The target is a TIR domain-containing protein from Peptococcus, possibly a single domain of it: MILLYKPAVGEERDLALAFLSRVKLAHRVLPDEAAGHTLGALMDGAEGDSGLAAEASAIIFSDDFTEEDVRRILDLIMETGLRFQVPILLTADNRDRRLADILEEITSQQAFIGALAHLQQLIDAVGRLNEKDYDPDKWSELKIAIADANDTLADLVGEDAEAAARARDEIVPRRDALAKSMERLLSYRGPNQ

The starting binder is a 124-residue nanobody, numbered sequentially along the chain: QVKLEESGGGLVQAGGSLRLSCAASERFFRFLDMAWFRQAPGAEREFVAVILSSDGSTYYADSVKGRFTISRDNAKVTVYLQMNNLKREDTAVYFCAVIKNRYSYRYVESVAYWGQGTQVTVSS

The site is mostly helical. The binder's CDR3 lies over the target's P87–L89 strand, with target residues E67, V70 and R71 on one flank and I102, E105 and I106 on the other. CDR1 covers a largely hydrophobic surface made by the target's F112, I113, L116, L156 and V157. All structures and effects here come from computational prediction, and none has been confirmed by experiment. Each variant is built on the best design so far, the incumbent, and judged against it. Swaps always name binder residues.

## S104→G

The S104→G variant is predicted to bind the target worse. In CDR3, the serine rests against target P87 and hydrogen-bonds to its backbone, whereas glycine only grazes it. The backbone hydrogen bond between binder Y103 and target L89 also goes, and binder Y107 shifts its contacts. Emptying this position probably leaves the loop less well seated on the strand.

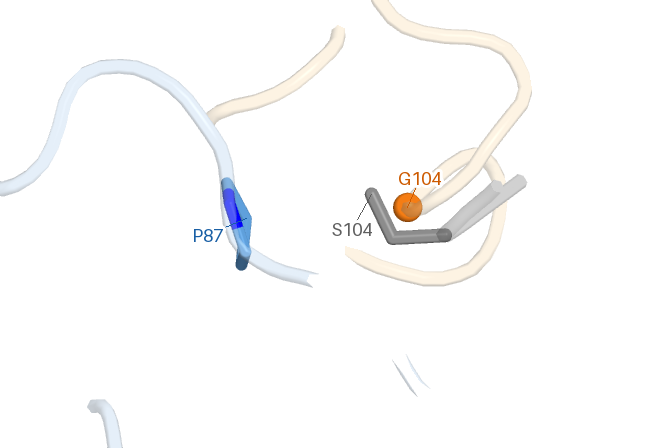
S104→G beside target P87, with the old side chain in gray, the new one in orange and target residues in blue. Throughout, dashed lines are the polar contacts of just the one model drawn; a bond that most other predictions lack is treated as absent in the text.

## F28→W, I99→N, K100→R, Y113→V

With F28→W, I99→N, K100→R and Y113→V, the modelled association seems to deteriorate. In CDR1, tryptophan keeps target L116 and L156 but loses V157. In CDR3, R100 only brushes target Q110, where the lysine packed, V113 gives up the tyrosine's contact with target I113, and position 99 stays marginal. Packing thins in several places, so no single swap can be blamed.

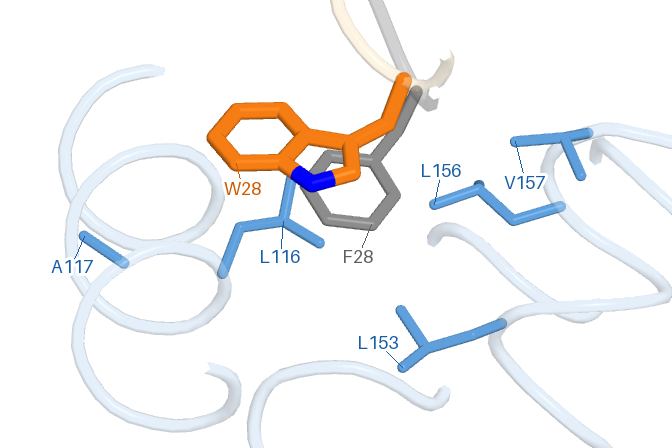
F28→W among target L116, L153, L156 and V157.

## E26→H, F28→N, F31→N, R106→K

Take E26→H, F28→N, F31→N and R106→K together: they hurt predicted binding badly, and the nanobody adopts a different pose. Two CDR1 rings become small amides, giving up nearly all their packing on target F112, L116, L156 and V157. H26 now lies against target L156 and V157, and K106 pairs with target D75 in place of E67. Stripping both aromatics from a greasy surface is a plausible cause, though it is not isolated.

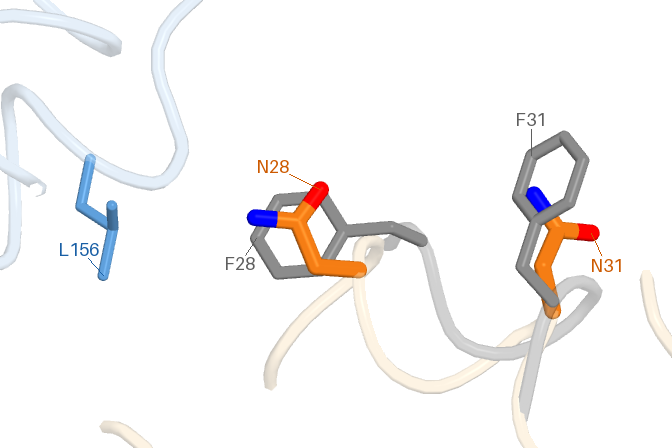
F31→N and F28→N near target L156, with the old binder laid onto the new pose.

## F31→R

For the F31→R variant, computed affinity rises, and it becomes the incumbent. The phenylalanine packed against target F112, L156, A164 and R168, with a backbone hydrogen bond to Q109. Arginine instead lies along V157 and hydrogen-bonds to the backbone of L156 and G158, where a helix ends and exposed carbonyls should welcome a guanidinium. Binder V2, E26 and A112 also pick up packing, while binder R30 loses its bond to target G158 and framework E44 its salt bridge to target R71. The gain may belong to this whole rearrangement.

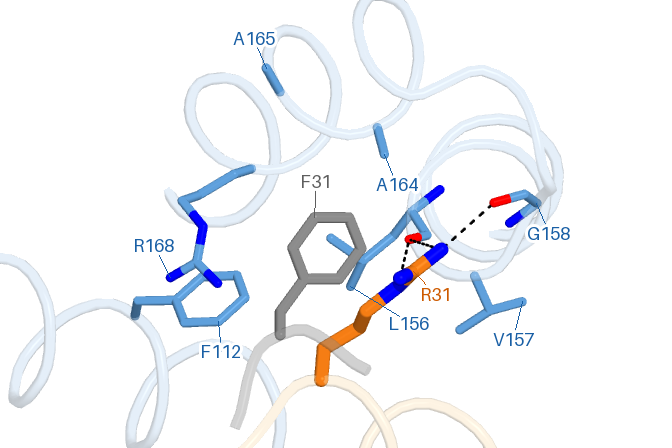
F31→R with target F112, L156, V157, G158, A164 and R168.

## L32→S

The predicted effect of L32→S on binding is a large reduction. The CDR1 leucine packs against target I113, but serine finds no lasting contact and the pose changes. I infer that, with arginine next door at 31, the loop leans heavily on this hydrophobic contact.

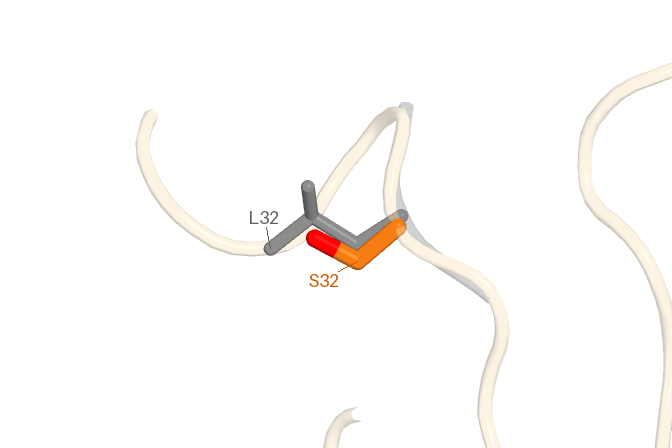
L32→S, with the old binder laid onto the new pose and no target residue near enough to draw.

## L32→M

The L32→M variant is expected to bind less well. Methionine keeps target I113 and reaches F112 too, and new contacts form elsewhere, although binder E26 comes off target Q120 and R31 off V157. The contacts do not clearly explain the loss.

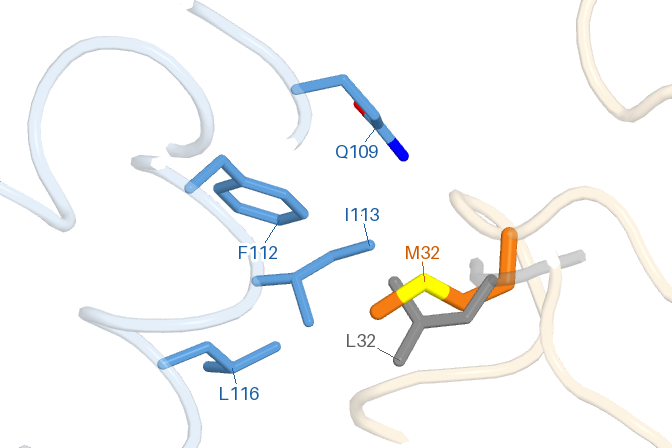
L32→M beside target Q109, F112, I113 and L116.

## E109→D

With E109→D, the predicted association seems to hold, and the incumbent stays. This CDR3 glutamate only skims target M78, and the shorter aspartate has no steady partner. There is apparently little to lose here, even with binder A112 slipping off target I113.

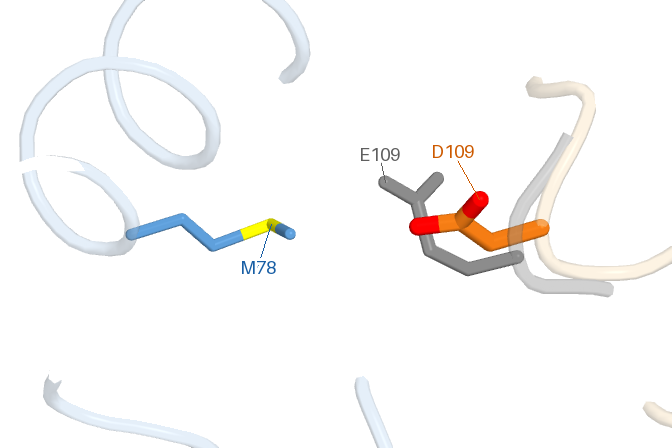
E109→D near target M78.

## E26→T, R31→L, Y107→K, Y113→G

Consider E26→T, R31→L, Y107→K and Y113→G: predicted binding suffers severely. No reliable placement of the binder emerges, so I can only describe what is removed. E26 packed on target Q120, R31 bonded to the L156 and G158 backbone, Y107 covered V70, R71 and L89, and Y113 lay on I113 and A117. Both loops lose support at once, and the blame cannot be divided.

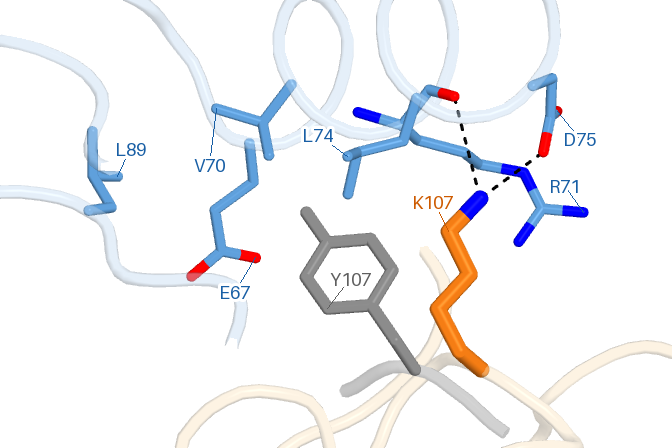
Y107→K with target E67, V70, R71, L74, D75 and L89.

## E26→D, L32→P, Y107→H, E109→Q

In the variant carrying E26→D, L32→P, Y107→H and E109→Q, computed affinity falls steeply, again without a trustworthy pose. Proline could distort CDR1 where leucine met target I113, and histidine offers less surface than tyrosine to target V70 and L89. Both are conjectures, since the swaps at 26 and 109 come with them.

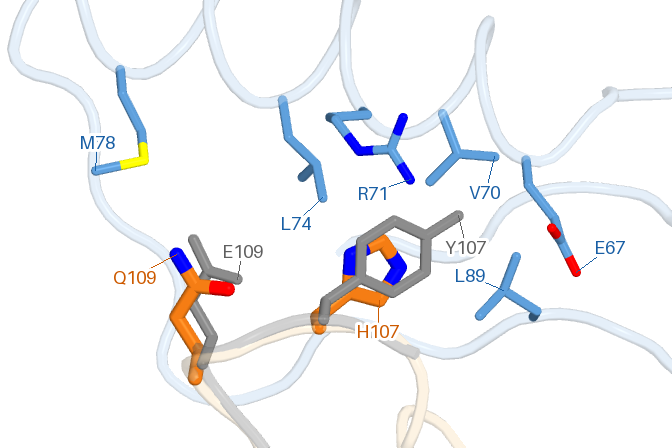
Y107→H and E109→Q near target E67, V70, R71, M78 and L89, with the variant laid onto the earlier design's pose.

## F28→D, R30→S, R102→A, Y103→F

The modelled effect of F28→D, R30→S, R102→A and Y103→F is a sharp drop in binding. Positions 28 and 30 lose their hold on target L116 and V157, and phenylalanine lacks the hydroxyl with which Y103 can bond to target R97 and E105. The nanobody moves, putting A102 on target V23 and F103 on V23, L25, D69 and I73. That new packing apparently does not replace the original site.

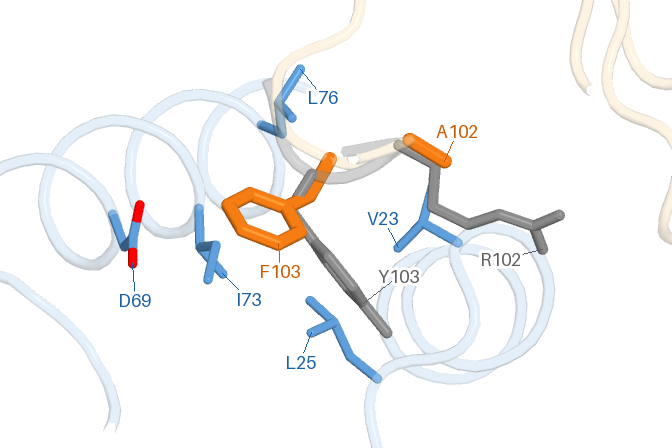
Y103→F and R102→A near target V23, L25, D69 and I73, with the old binder laid onto the new pose.

## Y107→Q

The Y107→Q variant is predicted to bind about equally well, and is not kept. Tyrosine packed against target V70, R71 and L89 and hydrogen-bonded to the E67 backbone. Glutamine keeps V70 and hydrogen-bonds to R71, which also gains a salt bridge from binder E109. These polar contacts seem to compensate for the ring.

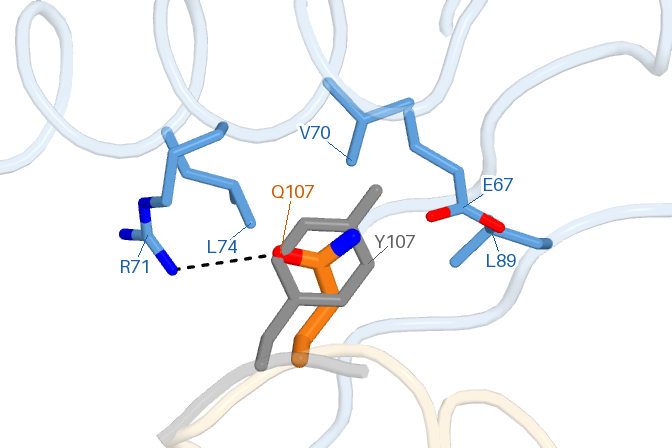
Y107→Q among target E67, V70, R71 and L89.

## S104→W

With S104→W, the computed association seems to improve, giving a new incumbent that also carries R31. Serine reached only target P87. Tryptophan gives up the hydrogen bond there but packs against F61, V70, L74, P87, I88 and L89, a hydrophobic pocket between helix and strand. Binder Y103 also gains target I88, and Y59 in CDR2 bonds to target D93. Read alongside the glycine result, this suggests that the position rewards filling space.

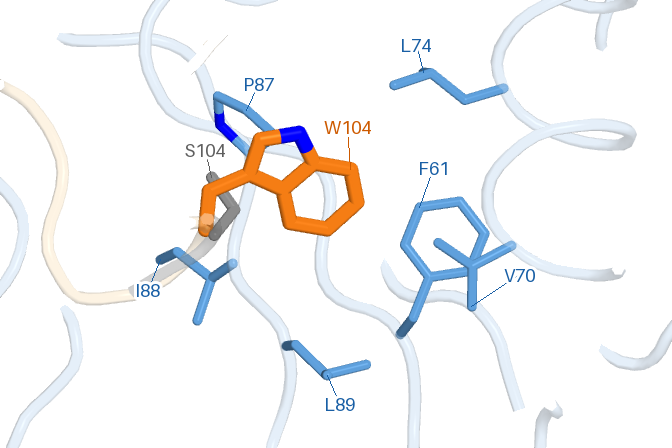
S104→W among target F61, V70, L74, P87, I88 and L89.

## Y103→D

Now take Y103→D, which greatly weakens predicted binding. The tyrosine packs against target I88, N94, I102, E105 and I106, hydrogen-bonds to R97 and E105, and pairs its backbone with L89. Aspartate makes only glancing contacts, and binder Y59 loses target D93. A short carboxylate is presumably a poor fit among isoleucines and close to a glutamate.

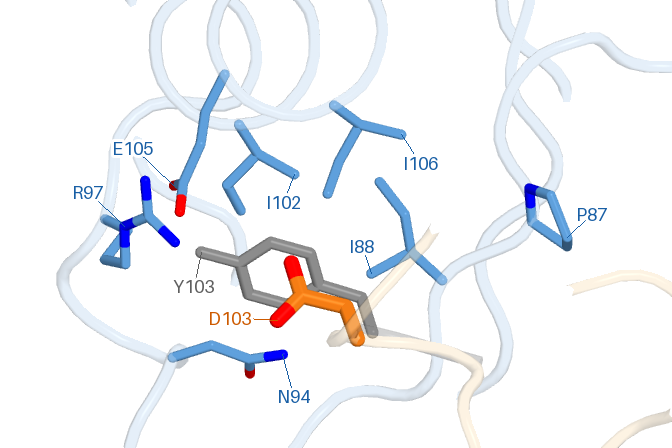
Y103→D among target I88, N94, R97, I102, E105 and I106.

## R27→L, R31→F, E109→D, V111→A

For the variant with R27→L, R31→F, E109→D and V111→A, predicted affinity increases, and all four swaps join W104 in the new incumbent. Position 27 trades target V157 for a hydrophobic contact with L153. The restored F31 returns to target F112, L156, A164 and R168, while binder R30 takes over the bond to the L156 backbone. D109 forms a salt bridge with target R71, A111 has no steady contact, and the backbone of binder K100 bonds to target Q110.

No one swap gets the credit. Earlier, E109→D alone was neutral and arginine beat phenylalanine at 31, so either their value depends on context or the other swaps carry the gain.

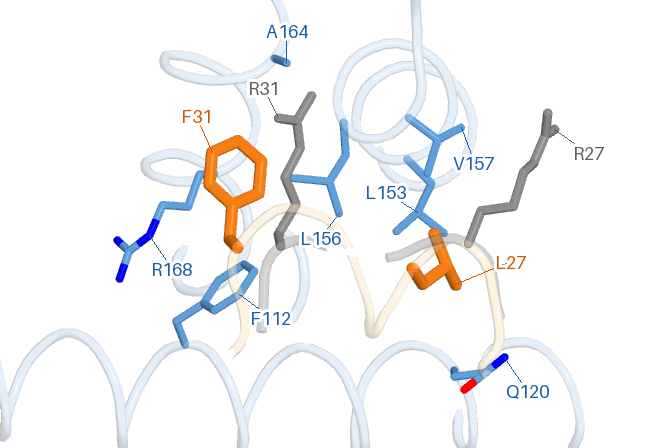
R31→F and R27→L with target F112, L153, L156, V157, A164 and R168.

## Y103→I

The expected effect of Y103→I on binding is a large loss. Isoleucine still packs against target I88, I102 and I106, but the hydrogen bonds to R97, E105 and the L89 backbone vanish, as do bonds made by binder Y59, K100 and Y107. Hydrophobicity alone seems insufficient where tyrosine supplies both a long ring and a polar tip.

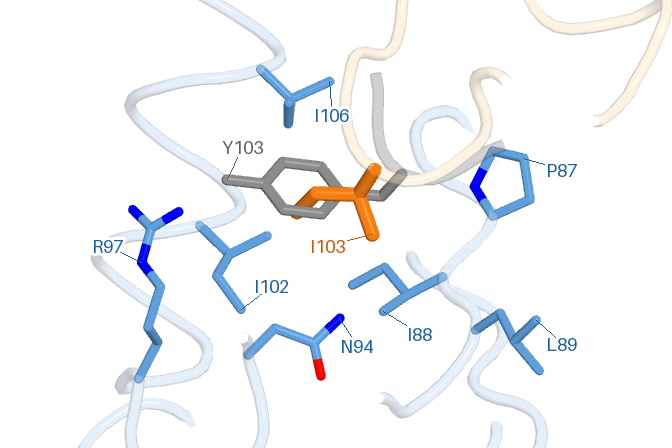
Y103→I among target I88, L89, R97, I102 and I106.

## R106→K

The R106→K variant is modelled as binding about as well as the incumbent, which stays. Lysine reproduces both the arginine's packing and its salt bridge with target E67, so either long, positive side chain appears to serve. This also makes it an unlikely sole culprit in the earlier four-swap variant that included it.

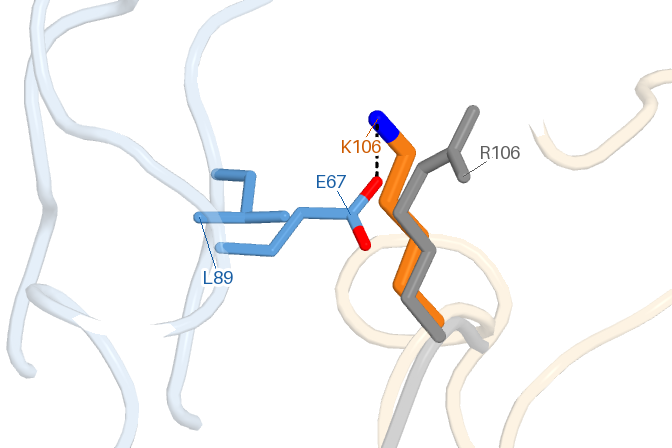
R106→K beside target E67 and L89.

## Y107→I

With Y107→I, the predicted association seems to deteriorate sharply. Isoleucine still touches target E67, V70 and R71, but loses L89 and the hydrogen bond to the E67 backbone. Binder D109 ends up near the like charge of target D75, and binder Y59 and K100 lose their hydrogen bonds. Since glutamine was tolerated in an earlier incumbent, I suspect this position wants reach and a polar end, neither of which a short, branched side chain provides.

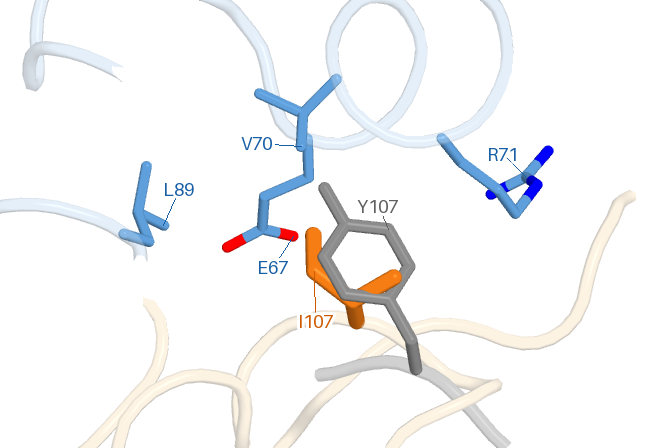
Y107→I among target E67, V70, R71 and L89.

## L32→S

Consider L32→S in the present background: it leaves predicted binding essentially unchanged, and the incumbent keeps its leucine. The leucine packs against target F112 and I113, whereas serine only brushes Q109 and I113, but binder F28 moves onto I113. The same swap was very costly before. Perhaps F31, W104 and the other intervening changes now hold the pose well enough to spare this contact.

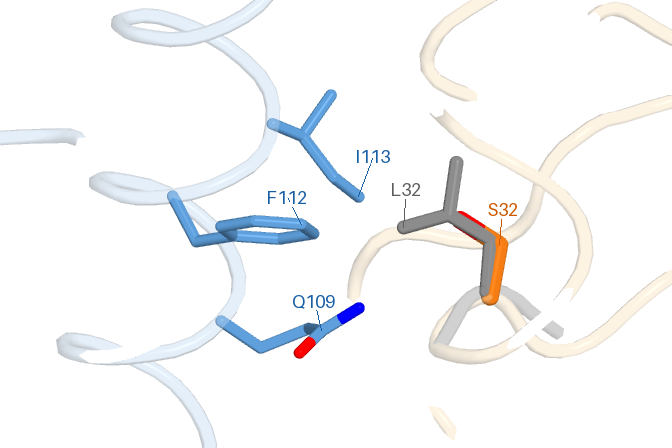
L32→S beside target Q109, F112 and I113.

## What this target wants

The best design overall carries R27→L, S104→W, E109→D and V111→A, with position 31 back at its original phenylalanine. It is predicted to bind far better than the starting nanobody, with a confidently modelled interface: QVKLEESGGGLVQAGGSLRLSCAASELFFRFLDMAWFRQAPGAEREFVAVILSSDGSTYYADSVKGRFTISRDNAKVTVYLQMNNLKREDTAVYFCAVIKNRYWYRYVDSAAYWGQGTQVTVSS

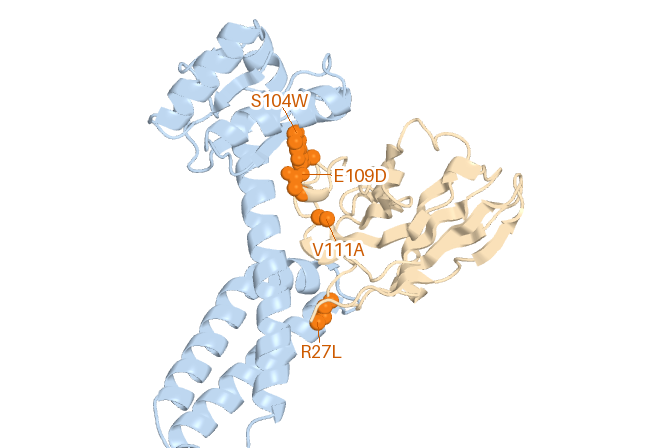
The whole final complex, with the target in pale blue, the binder in pale orange and the side chains that differ from the start as orange spheres.

The predictions favor a CDR3 anchored by two adjacent aromatics: tyrosine at 103, packing among the target's isoleucines while bonding to R97 and E105, and tryptophan at 104, filling the pocket lined by target F61, V70, L74 and P87–L89. Position 107 appears to want a long side chain that can hydrogen-bond, such as tyrosine or glutamine. At the edges, arginine or lysine at 106 pairs with target E67, and an acid at 109 can meet target R71, though that bridge's own worth is untested.

In CDR1, the favored design sets L27, F28, F31 and L32 against the hydrophobic surface around target F112, I113, L116, L153 and L156, with an arginine bonding to the backbone at L156 and G158. Arginine at 30 or 31 can play that part, and the need for leucine at 32 depends on the rest of the binder. The predictions argue against aspartate or isoleucine at 103, glycine at 104, isoleucine at 107, methionine at 32, and removing several interface aromatics at once.